# Antibody Fv mutations against an Spx/MgsR family regulator

The target was an Spx/MgsR family RNA polymerase-binding regulatory protein from Cyclobacteriaceae.

Target sequence: MKKLSVFGIKNCNTMKKTFDFLNENNIPYQFIDYKKQAPDVALLEKFLEKVSLESLINKKGTTYKKLNEEDKQKMESENSALNMLSSNSSMIKRPIIEFPNGDLVLGFEPEKILSKVV

Starting Fv, with the heavy and light chains each numbered sequentially: VH: QVQLKQSGPGLVQPSQSLSITCTVSGFSLTDADIHWVRQSPGKGLEWLGVIEYDGDKYYNTPFTSRLSINKDNSKSQVFFKMNSLQSNDTAIYYCARTIEIAQRGLGYWGQGTLVTVSA VL: DILLTQSPVILSVSPGERVSFSCRASQSIKKKVHWYQQRTNGSPRLLIKYRSNLVDGIPSRFSGSGSGTDFTLSINSVESEDIADYYCQQSDSFPLTFGAGTKLELK

Here is the predicted structure of the unmutated complex.
């Protein structure tokens, strides 16, 4: 079985749930730590071929909430948002799970994950 | 292809320090967590600590004052040092790796280093 | 620390028999139990991870079951190469802890 790619950060409750689920269900993956390998614009553009910009942004964290109104407006457009996300990986949704066929699951969605691991 | 090879001291005097080098191949230390486990007739298998892919460290409580785990990612080496050895520290010492970073089952083991602390 | 209690201390069986190894945790560890085989003079060998997941290269005669605090490793038809010590290990929390082991021997 080919490995999934799991993007995110290690010190997060949602990531812990994701790893526990994958491990307990024997689903092979590699973990790509945002803090070790920050997503560049090219990777984010690849994600946007499959998902909306809105779904890619983590608006719940303090980094997003501390943005001024000018910067929040920049997050509404793809070109300016990608540069901000690549520089501030805490604002990128986590986990992002990329399947071998290129499909994505954003967030911890166990039923969606199971449906895509045949 | 994944290998963990341990250096071998052997006989250690009481109150001396133990140093073991675990040299890895087939993977990068920036992609793996390396655990240390010892085995003795009296206490069986005993987890000592871990150095994670990113350098974070956790030690088992009885060893926190005398155990130091470090690594050099570029040399593919993990360094285990334990101070103030006593006779009950006589054991086989292992370095071991999980199959994936976010797992805690130990899928790859070094060959072990027998350490005897003389009387 | 989570205590793991393995029983029995020794299992004596004939080739071809089914055997089971018991591991009990002092508190729930959910599915976070791992099983190891150790032959004389060898390093531990991971057999089963996360209760029931067979590690690549391990024969299908090995299986794991249980949940919460009670876990079982089974060999459905023992072979002579299975003569070893068997250990459970929990990973629900640090420190990682191991059981004292069960020795499998042939009659």
């Amino acid at each position: 079985m080919k490995k999934l790619s799991v993007f995110g950060i290690k010190n997060c409750n949602t990531m812990k749930k994701t790893f526990d689920f994958l491990n307990e269900n024997n689903i092979p993956y590699q973990f790509i730590d945002y803090k070790k390998q920050a997503p560049d614009v090219a990777l984010l553009e690849k994600f946007l071929e499959k998902v909306s910009l809105e779904s890619l942004i983590n608006k719940k964290g303090t980094t997003y909430k501390k943005l001024n109104e000018e910067d929040k407006q920049k997050m509404e457009s793809e070109n300016s948002a990608l540069n901000m996300l690549s520089s501030n990986s805490s604002m990128i949704k986590r986990p992002i799970i990329e399947f071998p066929n290129g499909d994505l699951v954003l967030g911890f969605e166990p039923e969606k994950i199971l449906s895509k691991v045949v | 292809q994944v290998q963990l090879k341990q250096s071998g001291p052997g006989l250690v005097q009481p109150s001396q320090s133990l140093s073991i080098t675990c040299t890895v191949s087939g993977f990068s230390l920036t992609d793996a967590d390396i655990h240390w486990v010892r085995q003795s007739p009296g206490k069986g298998l005993e987890w000592l600590g871990v150095i994670e892919y990113d350098g974070d460290k956790y030690y088992n409580t009885p060893f926190t004052s005398r155990l130091s785990i470090n690594k050099d990612n570029s040399k593919s080496q993990v360094f285990f040092k334990m101070n103030s050895l006593q006779s009950n520290d006589t054991a086989i010492y292992y370095c071991a790796r999980t199959i994936e970073i976010a797992q805690r089952g130990l899928g790859y083991w070094g060959q072990g280093t027998l350490v005897t602390v003389s009387a | 620390d989570i205590l793991l209690t393995q029983s029995p201390v020794i299992l004596s069986v004939s080739p071809g028999e089914r055997v089971s190894f018991s591991c009990r945790a002092s508190q729930s560890i959910k599915k976070k139990v791992h099983w190891y085989q150790q032959r004389t003079n060898g390093s531990p060998r991971l057999l089963i991870k996360y209760r029931s997941n067979l590690v690549d290269g391990i024969p299908s005669r090995f299986s794991g079951s249980g949940s919460g605090t009670d876990f079982t490793l089974s060999i459905n038809s023992v072979e002579s190469e299975d003569i070893a010590d068997y250990y459970c290990q929990q990973s629900d929390s640090f420190p990682l802890t191991f059981g004292a082991g069960t020795k499998l021997e042939l009659k």

Every structure and every effect on binding described here came from computation rather than experiment.

## Heavy A102Q

Heavy A102Q scored far above the starting design. In CDR-H3, the alanine had packed against target F19 and Y29, with a backbone hydrogen bond to target N23. Glutamine kept all of that and also reached target F31. Nearby, heavy I101 began to pack on F31 and heavy Y53 on target K36, while heavy D54 stopped packing against target K10.

Alanine offers only a methyl group, so the likely explanation is that the longer side chain covered more of this aromatic patch. The mutant became the running best.

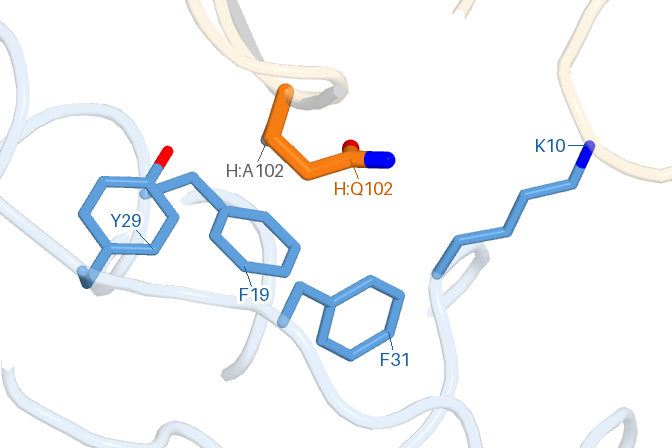
Heavy A102Q with target K10, F19, Y29 and F31, showing the old side chain in gray, the new one in orange and target residues in blue. Each close-up shows one of several predicted models, with close polar atoms joined by dashes; the text follows the consensus of the predictions, so the two can differ.

## Heavy E100Q

Added to the running best, heavy E100Q was predicted to stabilize the complex further. The CDR-H3 glutamate had formed a salt bridge with target K3. Glutamine gave that up, hydrogen-bonded to target N23 and the backbone of target Y29, and packed on Y29. Heavy I101 gained a backbone hydrogen bond to Y29, and framework residue light K49 gained a hydrogen bond to target N26. In exchange, heavy Q102 lost its packing on target Y29 and F31, and light Y50 its hydrogen bond to N23.

An amide can both donate and accept hydrogen bonds, whereas a carboxylate only accepts them. That probably suited the target's exposed backbone well enough to outweigh the lost ion pair. The mutation was kept.

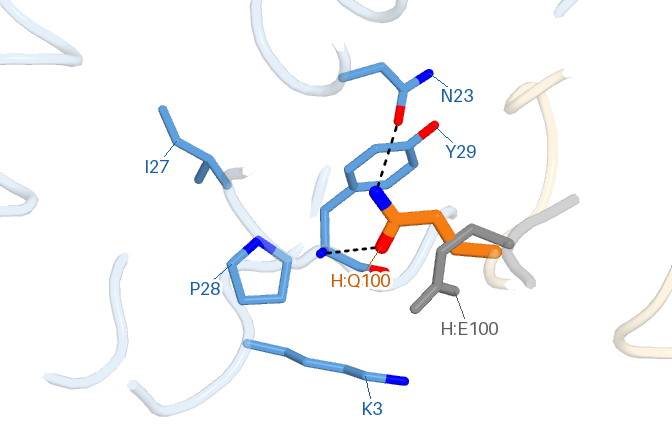
Heavy E100Q among target K3, N23, I27, P28 and Y29.

## Heavy Y53W/light Y50N

The double mutant heavy Y53W/light Y50N scored far below the running best. Heavy Y53, in CDR-H2, had packed on target K10, F31, D33 and K36 and hydrogen-bonded to D33. Tryptophan, which has no hydroxyl, retained only the packing on K10 and F31. In CDR-L2, light Y50 had rested against target N23 and E24, but the smaller asparagine reached only E24. Heavy Q103 also lost its hydrogen bond to N23.

Both sites gave up contacts, so the blame could not be assigned to either alone. Neither mutation was retained.

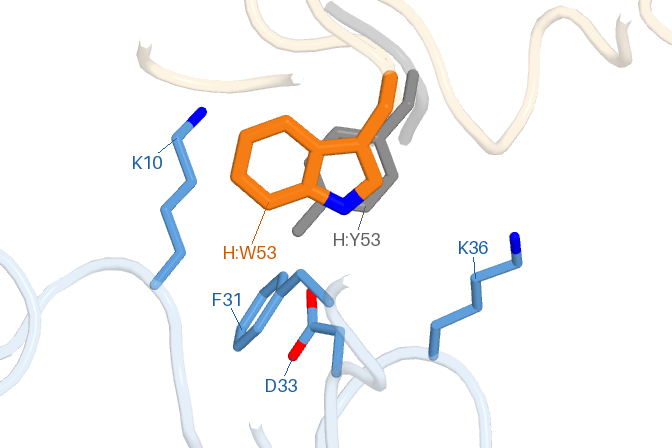
Heavy Y53W beside target K10, F31, D33 and K36.

## Light K32F/N53R

Light K32F/N53R was predicted to destabilize the complex severely and was discarded. Light K32, in CDR-L1, had made a salt bridge with target D20. Light N53, in CDR-L2, had hydrogen-bonded to the backbone of target N23 and E24 and packed on target N26.

The mutant had no reliable modelled pose, so its new contacts were unknown. Phenylalanine cannot pair with an aspartate, and arginine may have been too long for a spot where a short amide met the target backbone. Either or both could have mattered.

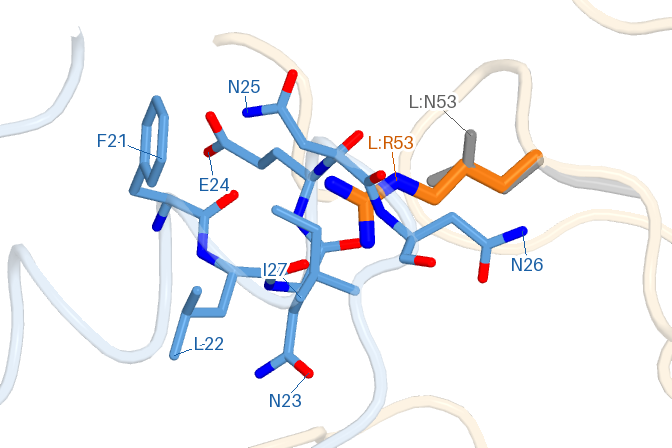
Light N53R, overlaid on the earlier design's pose, near target N23, E24, N25 and N26.

## Light Y50R

On its own, light Y50R scored well below the running best, by a large margin. The tyrosine ring had lain against target N23 and E24, and with arginine the Fv could not be placed with confidence.

A positive charge near target E24 and D20 might look attractive, but this position may have needed a compact, flat ring more than an ion pair. Extra charge near the light-chain lysines could also have been unfavorable. Tyrosine stayed.

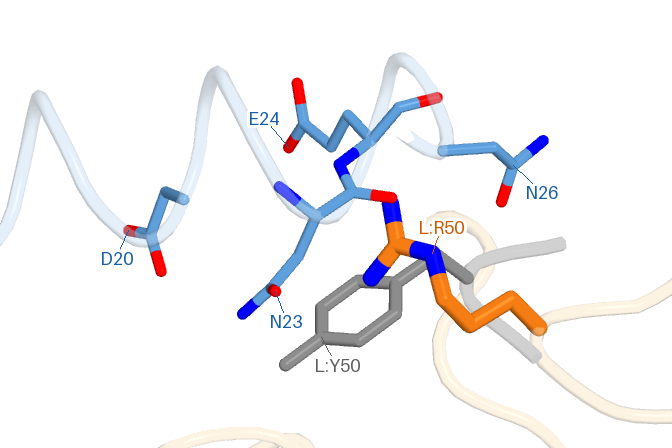
Light Y50R with target D20, N23, E24 and N26.

## Light K32S

A large predicted destabilization followed light K32S. The lysine's salt bridge to target D20 disappeared, and serine made no persistent contact with the target.

Serine is uncharged and probably too short to span the gap. This single mutant suggested that the ion pair was an important anchor, and that losing it could also have contributed to the K32F/N53R result. The lysine was retained.

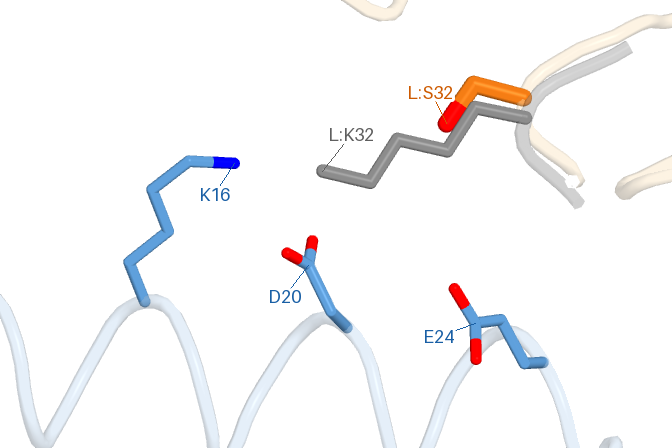
Light K32S opposite target K16, D20 and E24.

## Heavy E52K

The charge reversal heavy E52K scored far below the running best and was dropped. Heavy E52 had formed a salt bridge with target K10, as part of an acidic CDR-H2 cluster with heavy D54 and D56.

No trustworthy pose emerged for the mutant. The simplest inference is that it both removed an attraction and set a positive charge against the target's lysine, a loss the remaining aspartates could not cover.

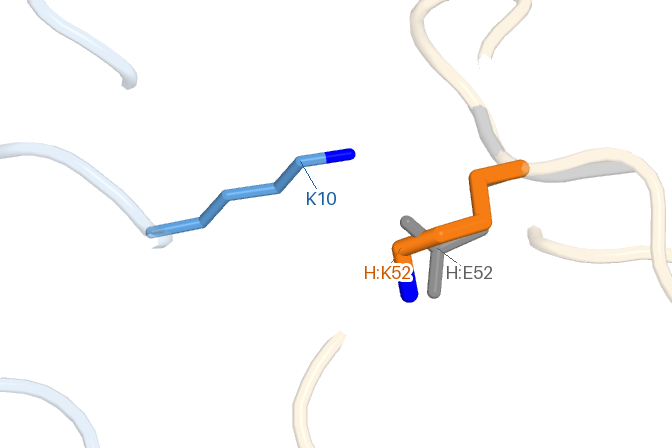
Heavy E52K, laid onto the earlier design's pose, next to target K10.

## Heavy Y53I

Heavy Y53I was predicted to destabilize the complex strongly. Tyrosine had spanned target K10, F31, D33 and K36, whereas the isoleucine mutant's placement was too uncertain to read contacts from.

Isoleucine is hydrophobic, but it is short, branched and unable to hydrogen-bond to D33 through its side chain. Hydrophobicity alone was evidently not enough here, and the running best was unchanged.

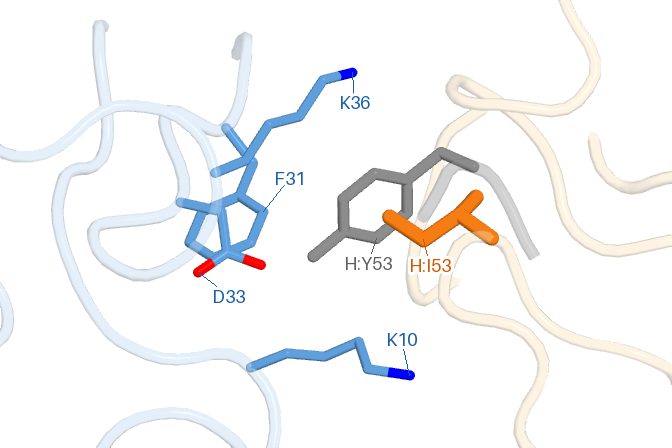
Heavy Y53I with target K10, F31, D33 and K36.

## Heavy D31T

Heavy D31T scored about level with the running best. This CDR-H1 aspartate had formed a salt bridge with target K36 in the starting design, but by now it only grazed that lysine. Threonine had no lasting target contact. Heavy T30 lost its backbone hydrogen bond to K36, while heavy Q100 gained a hydrogen bond to the backbone of target I27.

The position seemed to have become peripheral, with little left to lose. The mutation was not carried forward.

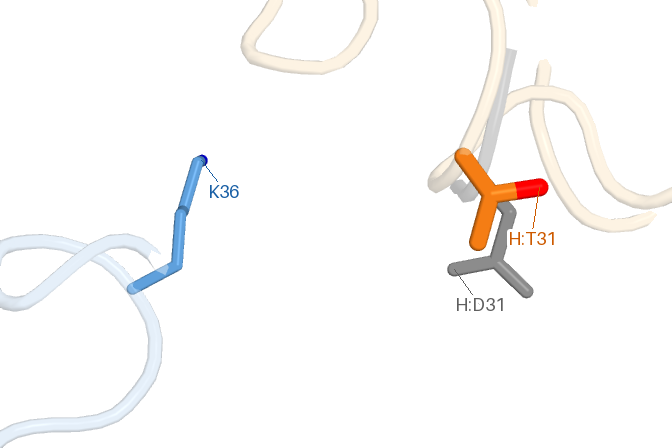
Heavy D31T near target K36.

## Heavy T98S/I101V

Heavy T98S/I101V, which trimmed a methyl group from each of two CDR-H3 residues, scored above the running best. Neither threonine nor serine at heavy 98 touched the target consistently. Heavy V101 did what isoleucine had done, packing on target F31 and making a backbone hydrogen bond to target Y29. Heavy Q100 gained a hydrogen bond to the backbone of target I27.

That bond had also appeared with D31T, without benefit, so the contacts did not really explain the gain. The smaller side chains may have let the loop settle more comfortably, but neither was tested alone. Both entered the running best.

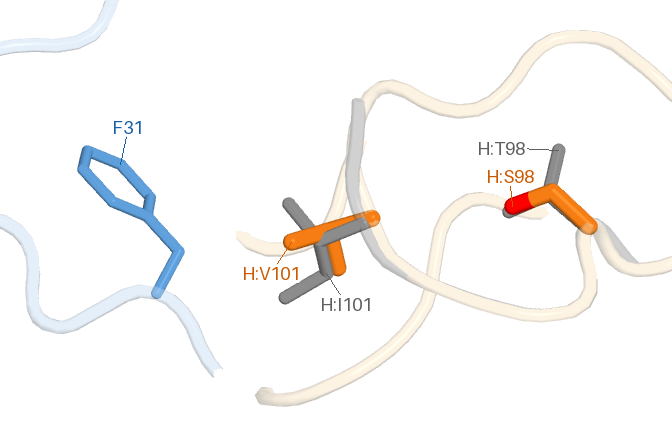
Heavy T98S/I101V with target F31.

## Heavy Q103P

With heavy Q103P, the complex was predicted to be greatly destabilized. The CDR-H3 glutamine had packed on target N23 and hydrogen-bonded to it, and the proline mutant gave no dependable pose.

Proline has no polar side chain, lacks a backbone NH and restricts backbone geometry. It may therefore have distorted the neighboring stretch, heavy 100 to 102, as well as removing the bond to N23. It was not kept.

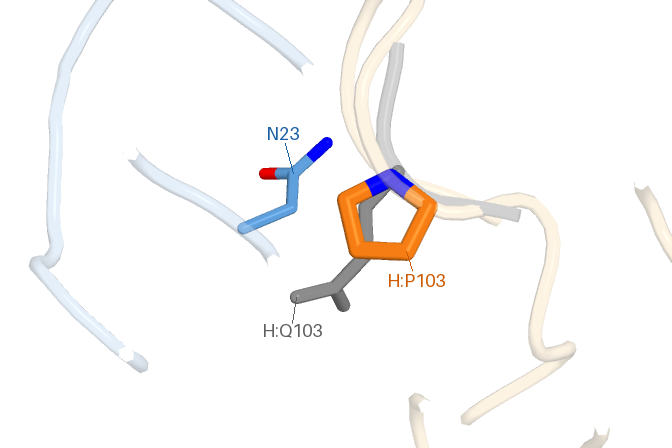
Heavy Q103P beside target N23.

## Heavy Q103S

Heavy Q103S scored roughly the same as the running best. Serine preserved the hydrogen bond to target N23 but no longer packed against it.

The bulk of glutamine thus appeared dispensable. Taken with the proline result, this suggested that the position needed an unconstrained backbone, and perhaps a polar group, more than a particular size. Glutamine remained in place.

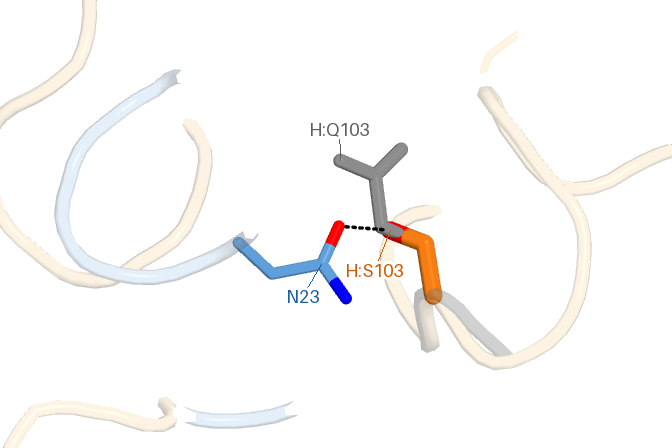
Heavy Q103S beside target N23.

## Heavy Y58E/Q100F

Heavy Y58E/Q100F fell far below the running best in score. Heavy Y58, in CDR-H2, had only brushed target K10 and N11, and glutamate made no regular contact there. Heavy F100 packed on target P28 and Y29 but lost glutamine's hydrogen bonds to target N23 and the backbone of I27 and Y29. Heavy Y53 also stopped packing on target K36.

Trading those hydrogen bonds for nonpolar contact was a plausible cause, although an effect of Y58E could not be excluded. Both mutations were set aside.

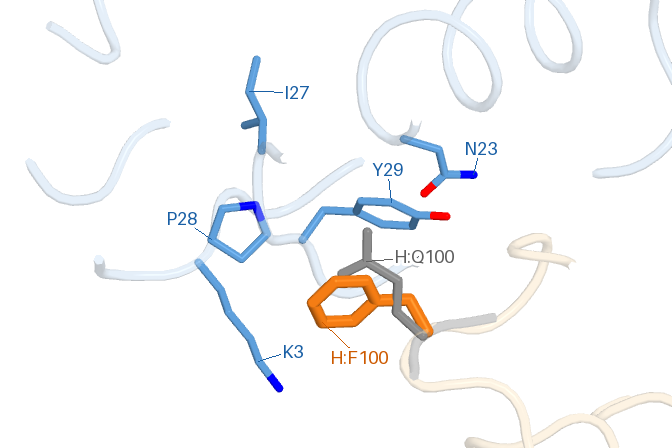
Heavy Q100F among target K3, N23, I27, P28 and Y29.

## Heavy Y53M

For heavy Y53M, the prediction was a large destabilization. Methionine held on to target F31 but lost the packing on target K10, D33 and K36 and the hydrogen bond to D33. Heavy D31 regained its salt bridge with K36, which did not compensate.

Like the tryptophan and isoleucine mutants, this one suggested that the site wanted tyrosine's particular combination of a flat ring and a terminal hydroxyl. Tyrosine was kept.

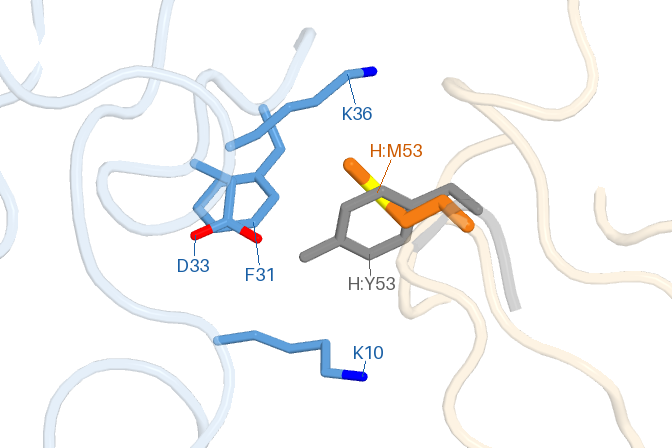
Heavy Y53M with target K10, F31, D33 and K36.

## Light Y50H

Light Y50H left the predicted stability of the complex essentially unchanged. Histidine packed on target N23 and E24 just as tyrosine had, although heavy Q103 lost its hydrogen bond to N23.

A smaller aromatic ring apparently sufficed, which fitted the idea that arginine had lacked the right shape. The result also implied that the Q103 hydrogen bond was not essential. The running best kept its tyrosine.

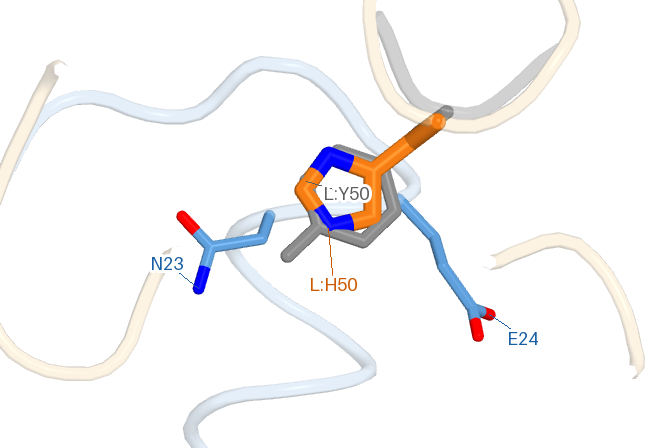
Light Y50H against target N23 and E24.

## Heavy Q100E/Q102F

Heavy Q100E/Q102F scored far below the running best. Glutamate at heavy 100 restored the salt bridge to target K3 and still packed on target Y29, but lost the hydrogen bonds to N23 and the I27 and Y29 backbone. Heavy F102 kept the contacts that glutamine had by then, packing on target K10 and F19 with a backbone hydrogen bond to N23, and added F31. Heavy V101 lost its own packing on F31, and heavy D54 gained packing on K10.

The earlier E100Q result made the reversion a likely contributor. Phenylalanine may also have displaced V101 from F31, but its effect was not isolated. The pair was rejected.

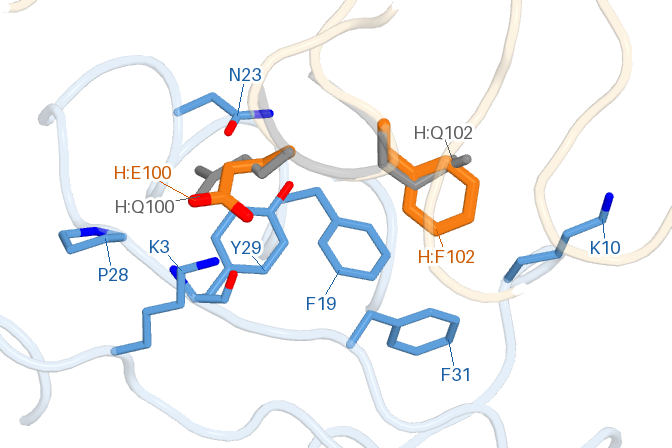
Heavy Q100E/Q102F with target K3, K10, F19, N23, Y29 and F31.

## Heavy Y53R/D54N

Heavy Y53R/D54N was predicted to destabilize the complex sharply and was not adopted. Heavy Y53 had bridged target K10, F31, D33 and K36. Heavy D54 had made a salt bridge with K10 while lying close to the like charge of D33.

No convincing pose was found for the mutant. Asparagine would relieve that repulsion but forfeit the ion pair, and arginine would bring positive charge near target K10 and K36. Since every other mutant lacking Y53 had also scored poorly, this one said little about D54N itself.

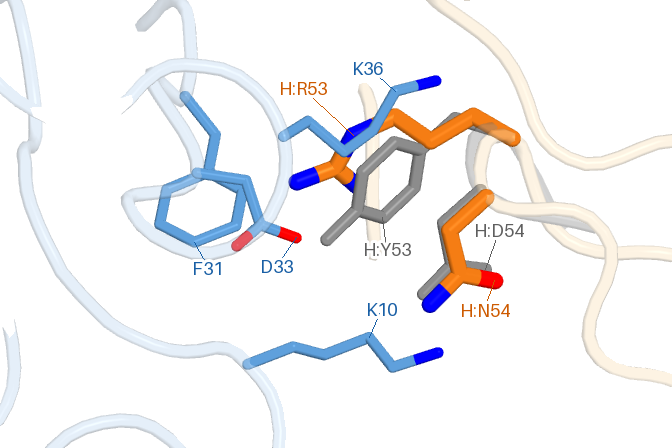
Heavy Y53R/D54N, superimposed on the earlier design's pose, with target K10, F31, D33 and K36.

## The resulting Fv

The best design overall carried heavy T98S/E100Q/I101V/A102Q, all in CDR-H3, and an unchanged light chain. It scored far above the start, and its interface was predicted with confidence.

Final sequence: VH: QVQLKQSGPGLVQPSQSLSITCTVSGFSLTDADIHWVRQSPGKGLEWLGVIEYDGDKYYNTPFTSRLSINKDNSKSQVFFKMNSLQSNDTAIYYCARSIQVQQRGLGYWGQGTLVTVSA VL: DILLTQSPVILSVSPGERVSFSCRASQSIKKKVHWYQQRTNGSPRLLIKYRSNLVDGIPSRFSGSGSGTDFTLSINSVESEDIADYYCQQSDSFPLTFGAGTKLELK

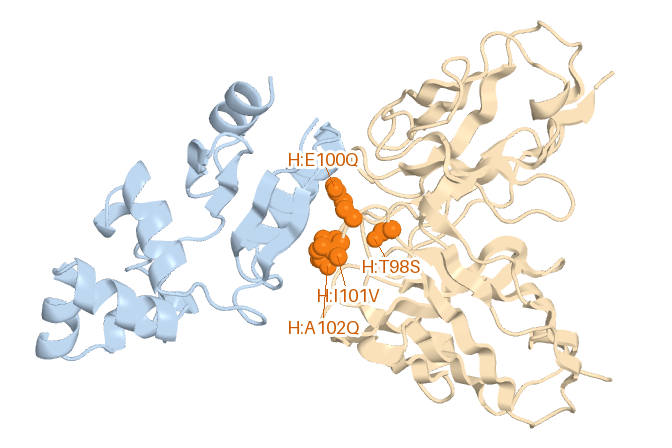
The whole final complex, with the target in pale blue, the Fv in pale orange and the side chains that differ from the start as orange spheres.

## What this target wants from a binder

In CDR-H3, the predictions favored a neutral amide at heavy 100 to hydrogen-bond with target N23 and the I27 and Y29 backbone. They also favored glutamine over alanine at heavy 102, against target F19 and K10. Valine at heavy 101 covered target F31 and scored well together with serine at heavy 98. Heavy 103 accepted glutamine or serine, and heavy 31 tolerated losing its charge.

In CDR-H2, the modelled interface relied on tyrosine at heavy 53, spanning target K10, F31, D33 and K36. Acidic residues at heavy 52, 54 and 56 surrounded K10, though only E52 was tested alone. On the light chain, the predictions favored lysine at 32 for target D20 and tyrosine or histidine at 50 against target N23 and E24. Light K31, K49 and N53 completed the contacts around target N23 to N26, but their individual contributions were not established.

The predictions argued against replacing heavy Y53, reversing the charge at heavy 52, removing the light 32 lysine, and putting arginine at light 50 or proline at heavy 103. They also disfavored glutamate at heavy 100 and, less certainly, phenylalanine there.